# Substitutions in a helical minibinder against Trypanosoma acylphosphatase

The binder covered a patch of Trypanosoma acylphosphatase made of a glycine-containing loop with an exposed phenylalanine, the start of the following helix, and a rim of arginines and lysines. Every structure and every effect on binding described here was computed, and none has been tested experimentally.

Target sequence: MSQQGSEETRTSSSALQKKSNMIVRCHAFVRGRVQGVFYRKYAHKTAEELGLRGWVQNLPDGRVEWVAEGTRENIDSFVKWCHGGSPKARVEGVDVTTVAEGIKYSFERFEIRR

Starting binder sequence: MNMYFYNIARGMSISELRRLLEYLRRNPEDEDAKDILRAMLHVAMERIKRIESEKGGDEEEDDALYALADAIDDLLQILIEAE

The two are predicted to dock like this:
Amino acid sequence: MSQQGSEETRTSSSALQKKSNMIVRCHAFVRGRVQGVFYRKYAHKTAEELGLRGWVQNLPDGRVEWVAEGTRENIDSFVKWCHGGSPKARVEGVDVTTVAEGIKYSFERFEIRR
Amino acid sequence: MNMYFYNIARGMSISELRRLLEYLRRNPEDEDAKDILRAMLHVAMERIKRIESEKGGDEEEDDALYALADAIDDLLQILIEAE
């Protein structure tokens, strides 16, 4: 008795497609030498390329803080980029504090907050 | 770009540009502030481009120049958004 998975695969593929299109909001902090190195400018460019919405800002304690909204795939790509940062940055860590799934966009673009 | 401010800024050291930046931070209402910042940024970016085309530069001096350029750009955008 062999299991034919074609219909279940197609049904599961449709469910996975819907999940991959779901909008996620991620809030994170970046530690290291990340101010005075154009980190925010490069983050803005990368977020725009990934179609993300949200913001990035410098904190008084030397960290960079951001919120980004987009597909799970694009948020994951952005987090990966954040670990490298701008050419002169030296990132010691990216601390993701919250992830909200199945949300509607709260922002119209990705901005640098000052 | 205002060429008068640009020609002055070209002759300024990193320390002098930093002091001018601090003056403009304290005096954001200066009618020339945005034009001065644009000139300073252009000068800083030219110096960065030259350093990137050269090898064996002073890393501490390079870091200071990058930090200065980032700070100039930041204040300029603040003033633009404040109108």

The 83-residue binder faced this patch mainly with its fourth helix. Each mutant carried one substitution and was compared with the incumbent, the best design up to that point.

## Gly11 to Asn

Gly11 to Asn versus the incumbent was a predicted tie. Gly11, in the binder's first helix, had no steady contact with the target. The mutant could not be placed with confidence, so the tie said little about the interface, and glycine stayed.

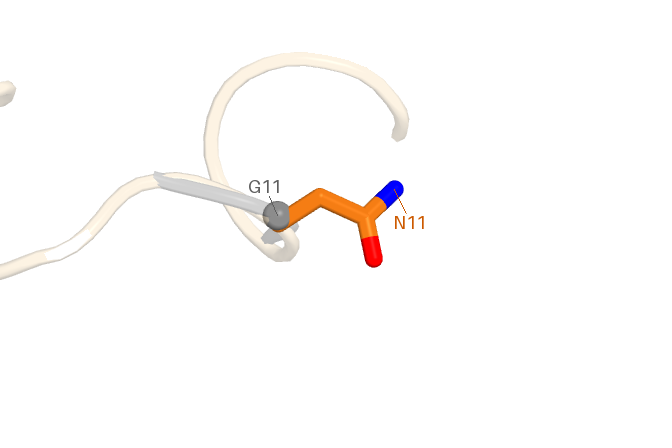
Gly11 to Asn laid onto the earlier pose, with the old side chain gray, the new one orange and no target residue (blue in other close-ups) near enough to draw. Only one of the repeated predictions is pictured each time, with dashes for its possible hydrogen bonds; the text counts only contacts that most of the models share.

## Lys55 to Glu

Relative to the incumbent, Lys55 to Glu weakened the predicted interaction. This binder loop residue had no regular partner on the target, and the mutant's pose was uncertain. The contacts did not explain the decline.

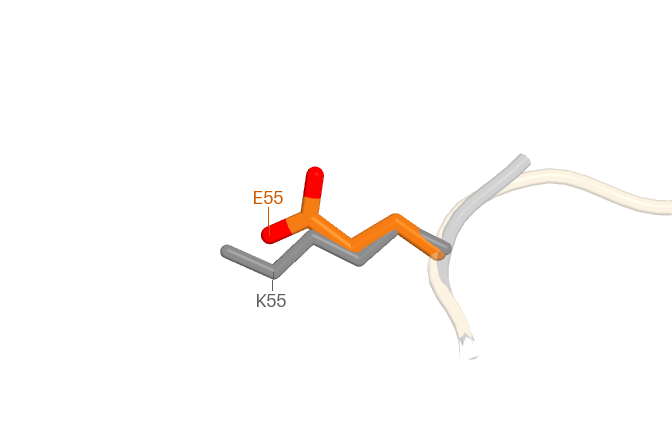
Lys55 to Glu laid onto the earlier pose, with no target residue nearby.

## Ile78 to Asn

The predicted consequence of Ile78 to Asn was preserved binding. Both side chains lay against target Arg114 from the far end of the fourth helix, suggesting that this contact did not require a hydrophobic residue. Binder Gln77 lost its packing with Arg114, while binder Asp73 gained packing with target Lys41. Without a gain, isoleucine was retained.

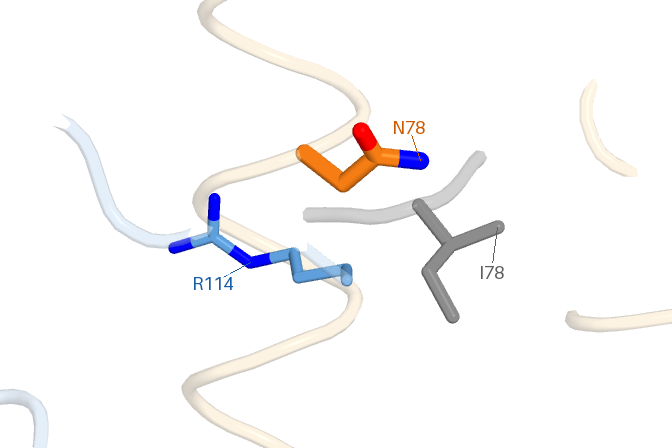
Ile78 to Asn beside target Arg114.

## Asp70 to Trp

Between Asp70 to Trp and the incumbent, the predicted advantage went to the incumbent. Asp70, midway along the fourth helix, had hydrogen-bonded to the backbone of target Gly36, Val37 and Phe38, rested against Gly36 and Phe38, and formed a salt bridge with Arg40. The mutant had no reliable pose. A bulky, uncharged indole presumably could not stand in for a carboxylate there.

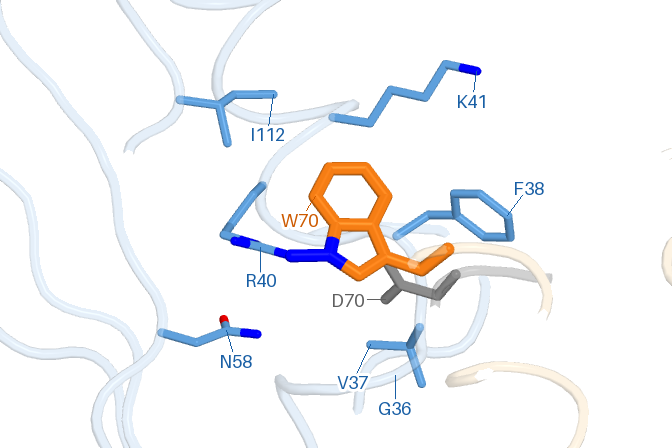
Asp70 to Trp among target Gly36, Val37, Phe38, Arg40 and Lys41.

## Glu81 to Arg

Compared with the incumbent, Glu81 to Arg made the modelled interaction neither stronger nor weaker. Near the binder's C terminus, a salt bridge with target Arg114 gave way to glancing contact with Ile112 and Arg113. Binder Ala67 lost its backbone hydrogen bond to Gly36, and Asp70 its bonds to Gly36 and Val37. Meanwhile, binder Leu41 and Ile48 settled against target Phe38, and Glu52 hydrogen-bonded to target Tyr42. These gains may have offset the losses. Glu81 was kept.

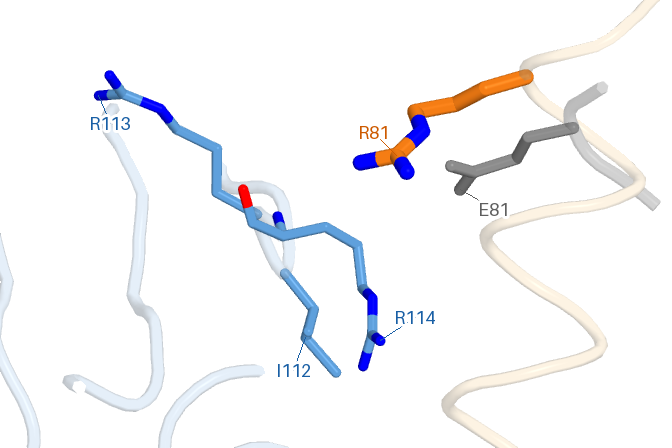
Glu81 to Arg near target Ile112, Arg113 and Arg114.

## Asp74 to Asn

Asp74 to Asn resulted in weaker predicted binding. One helical turn beyond Asp70, Asp74 had formed salt bridges with target Arg40 and Arg114 and also lain against the latter. The mutant's placement was uncertain. Asparagine keeps nearly the same shape but is neutral, so the charge was probably what mattered.

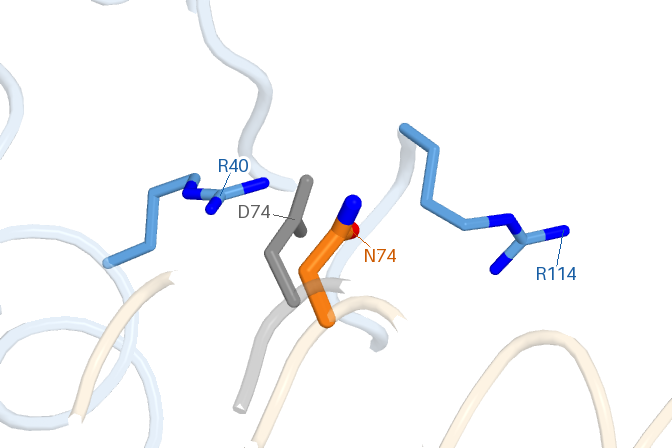
Asp74 to Asn with target Arg40 and Arg114.

## Tyr66 to Arg

Tyr66 to Arg versus the incumbent went to the incumbent in predicted binding. The tyrosine, one turn before Asp70, had leaned on target Lys88, and no dependable pose emerged without it. An aromatic ring offers a broad face to a lysine's hydrocarbon stem, which arginine may have failed to replace while also bringing like charges together.

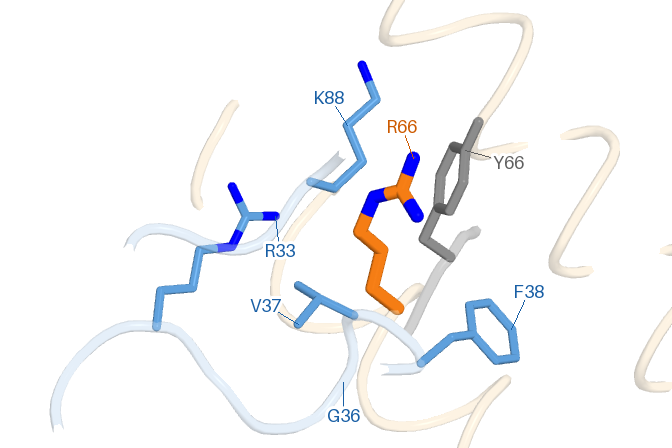
Tyr66 to Arg near target Arg33, Phe38 and Lys88.

## Gln77 to Leu

Relative to the incumbent, Gln77 to Leu made the expected interaction weaker. The glutamine had rested against target Arg114, and the mutant could not be positioned confidently. Ile78 to Asn had lost that same packing without penalty, so a preference for a polar residue beside the arginine was a likelier, though unproven, explanation.

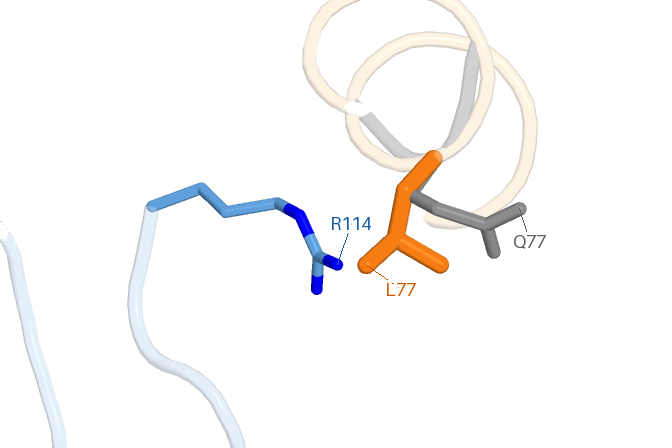
Gln77 to Leu laid onto the earlier pose beside target Arg114.

## Ile72 to Thr

The predicted consequence of Ile72 to Thr was greatly strengthened binding. Neither residue at this fourth-helix position made steady contact with the target, so the contacts offered no explanation. The smaller, more polar threonine may have altered how the helix sat within the binder. This mutant became the incumbent.

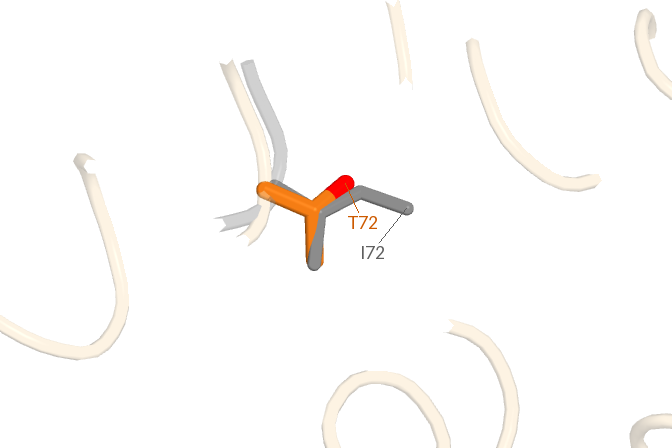
Ile72 to Thr, with no target residue close enough to draw.

## Glu52 to Leu

Against the new incumbent, Glu52 to Leu was at a large predicted disadvantage. Glu52, in the third helix, had only grazed target Pro87, and leucine found no steady partner. Binder Met45 lost its packing on Phe38 and Ala67 its backbone bond to Gly36, while Tyr66 gained contact with Val37 and Asp73 with Phe38. The cost may have come from this shift across the interface.

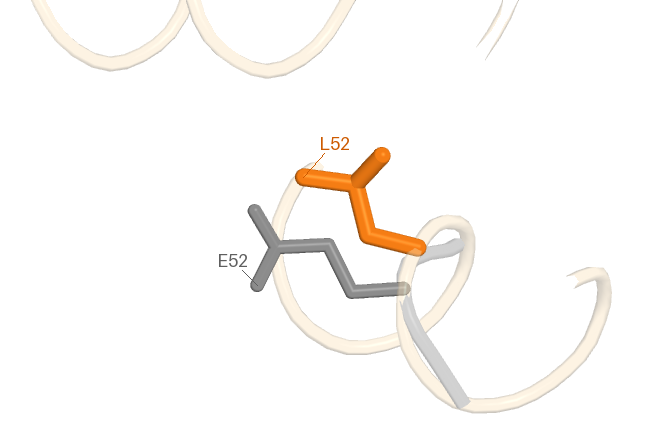
Glu52 to Leu, with the old binder laid onto the new pose and no target residue nearby.

## Asp70 to Asn

Relative to the incumbent, Asp70 to Asn made the predicted interaction far weaker. The aspartate had held the target's loop backbone and Arg40, whereas asparagine yielded no trustworthy pose. With size almost unchanged, this pointed to charge. Backbone NH groups and a neighboring arginine make a natural anion site, which a neutral amide satisfies poorly.

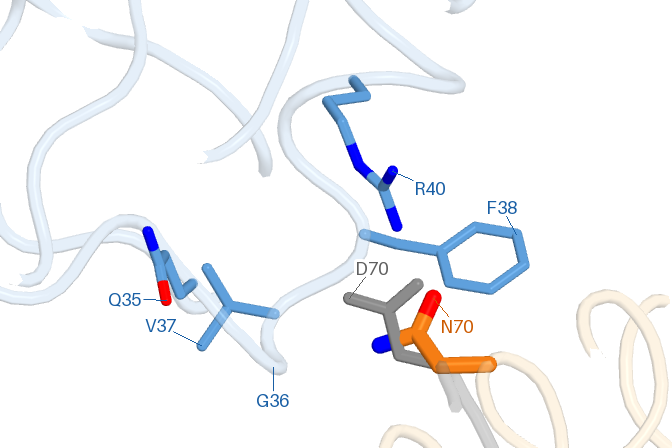
Asp70 to Asn beside target Gln35 through Phe38 and Arg40.

## Asp70 to Ile

Asp70 to Ile led to much weaker computed binding, again without a well-defined pose. Isoleucine can neither accept the loop's hydrogen bonds through its side chain nor pair with Arg40, and hydrophobic contact with Phe38 was apparently no substitute.

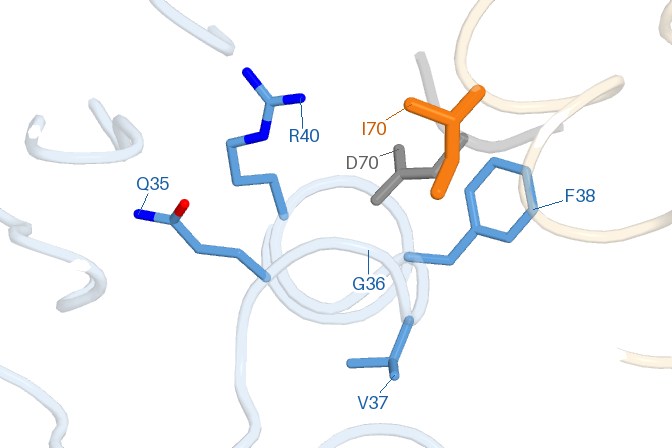
Asp70 to Ile beside target Gln35 through Phe38 and Arg40.

## Asp70 to Glu

Asp70 to Glu versus the incumbent gave the predicted advantage to the mutant. Glutamate kept the hydrogen bonds to the Gly36 and Phe38 backbone, the packing on both, and the Arg40 salt bridge, although the Val37 bond was absent in this model. With no new contact to explain the gain, the extra methylene may simply have let the carboxylate sit more comfortably. Glu70 was carried forward alongside Thr72.

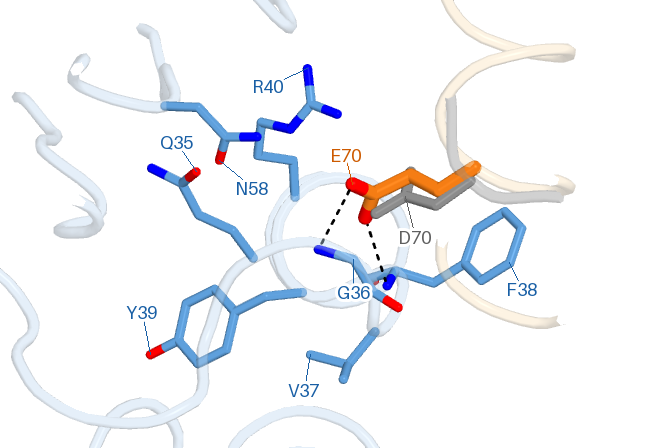
Asp70 to Glu with target Gln35 through Arg40 and Asn58.

## Ile78 to Glu

Compared with the incumbent, Ile78 to Glu weakened the modelled interaction. Glutamate lay against target Arg114 as isoleucine had, but formed no salt bridge. Since neutral asparagine had been tolerated earlier, another acid near binder Asp74 and Glu81 may have added repulsion without earning a partner.

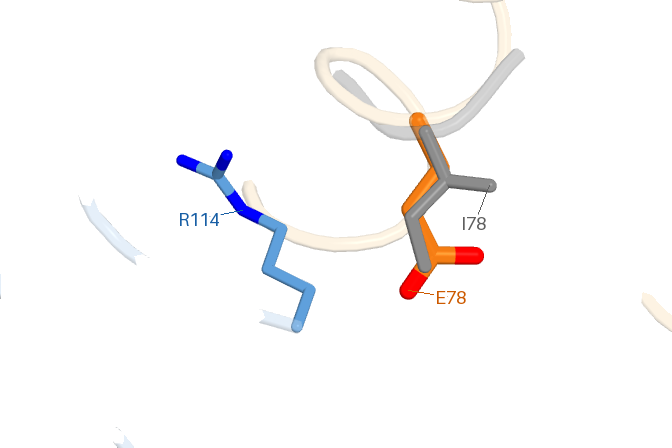
Ile78 to Glu beside target Arg114.

## Asp62 to Leu

The expected consequence of Asp62 to Leu was strengthened binding. Both residues, early in the fourth helix, only brushed target Lys88, leaving the gain unexplained by contacts. Leucine favors helices more than aspartate does and may have steadied this acidic stretch. Leu62 joined the incumbent.

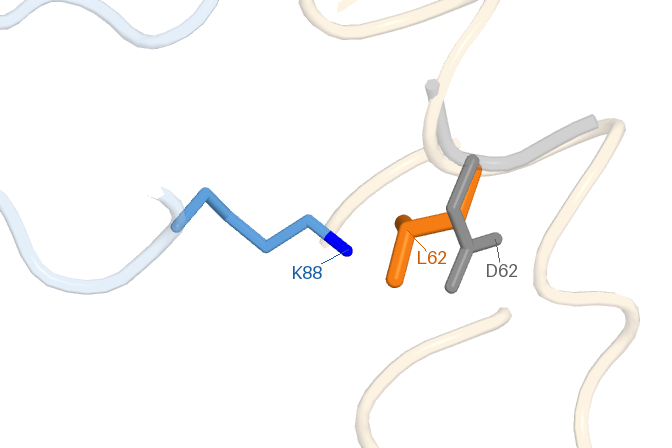
Asp62 to Leu near target Lys88.

## Ile78 to Glu, with Leu62 present

Ile78 to Glu versus the updated incumbent again favored the incumbent in predicted binding. As before, both side chains touched target Arg114 and no salt bridge appeared. Placing an acid near an arginine did not guarantee an ion pair.

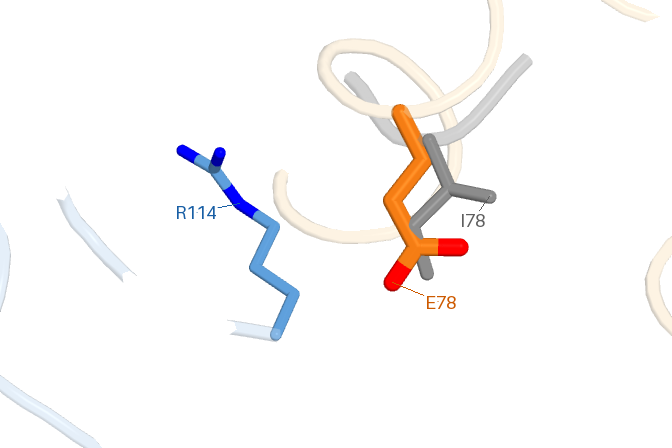
Ile78 to Glu in the Leu62 background, beside target Arg114.

## Tyr66 to Glu

Relative to the incumbent, Tyr66 to Glu made the predicted interaction much weaker. Tyrosine by now packed against both target Phe38 and Lys88, whereas glutamate only skimmed them and Gly36. A new salt bridge from binder Glu52 to Lys88 did not compensate. Since both charges had fared worse here, the ring's packing was probably the important feature.

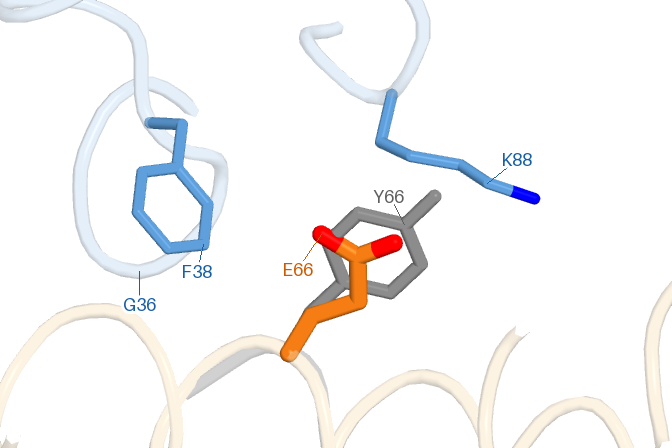
Tyr66 to Glu near target Gly36, Phe38 and Lys88.

## Ala69 to Leu

Ala69 to Leu brought a large loss in predicted binding. Both fourth-helix residues touched target Phe38, but the mutant lost the salt bridge between binder Asp73 and target Lys41. The larger side chain may have wedged the helix away from its close fit.

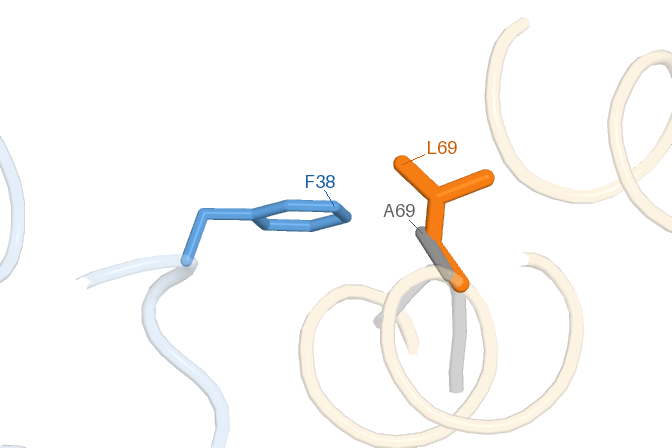
Ala69 to Leu against target Phe38.

## The final design and what the target favors

The best design combined Ile72 to Thr, Asp70 to Glu and Asp62 to Leu. Its predicted binding was far better than that of the start, and its interface was modelled with confidence.

Final binder sequence: MNMYFYNIARGMSISELRRLLEYLRRNPEDEDAKDILRAMLHVAMERIKRIESEKGGDEEELDALYALAEATDDLLQILIEAE

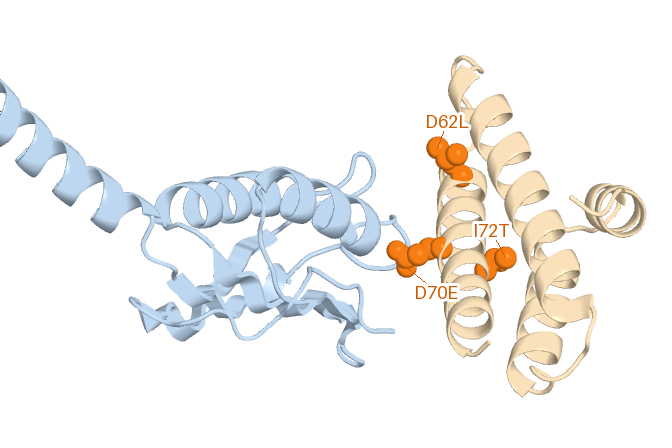
The final complex, with the target pale blue, the binder pale orange and the substituted side chains as orange spheres.

The predictions favored a helix presenting acids to the target's loop backbone and basic rim. Binder position 70 needed a carboxylate, preferably glutamate, which in the final model paired with Arg40 and bonded to the backbone of Gly36, Val37 and Phe38. Asp74 was best left charged to bridge Arg40 and Arg114. Further salt bridges joined binder Asp73 to Lys41, Asp63 to Arg33 and Lys88, Glu59 to Lys88, and Glu81 to Arg114, though the last proved replaceable.

Around target Phe38, the models preferred aromatic Tyr66 and small Ala69. Beside Arg114 they preferred polar Gln77 and an uncharged residue at 78. Thr72 and Leu62 helped with little or no target contact. The changes to avoid, by these predictions, were neutralizing 70 or 74, putting a charge at 66 or an acid at 55 or 78, and placing leucine at 52, 69 or 77.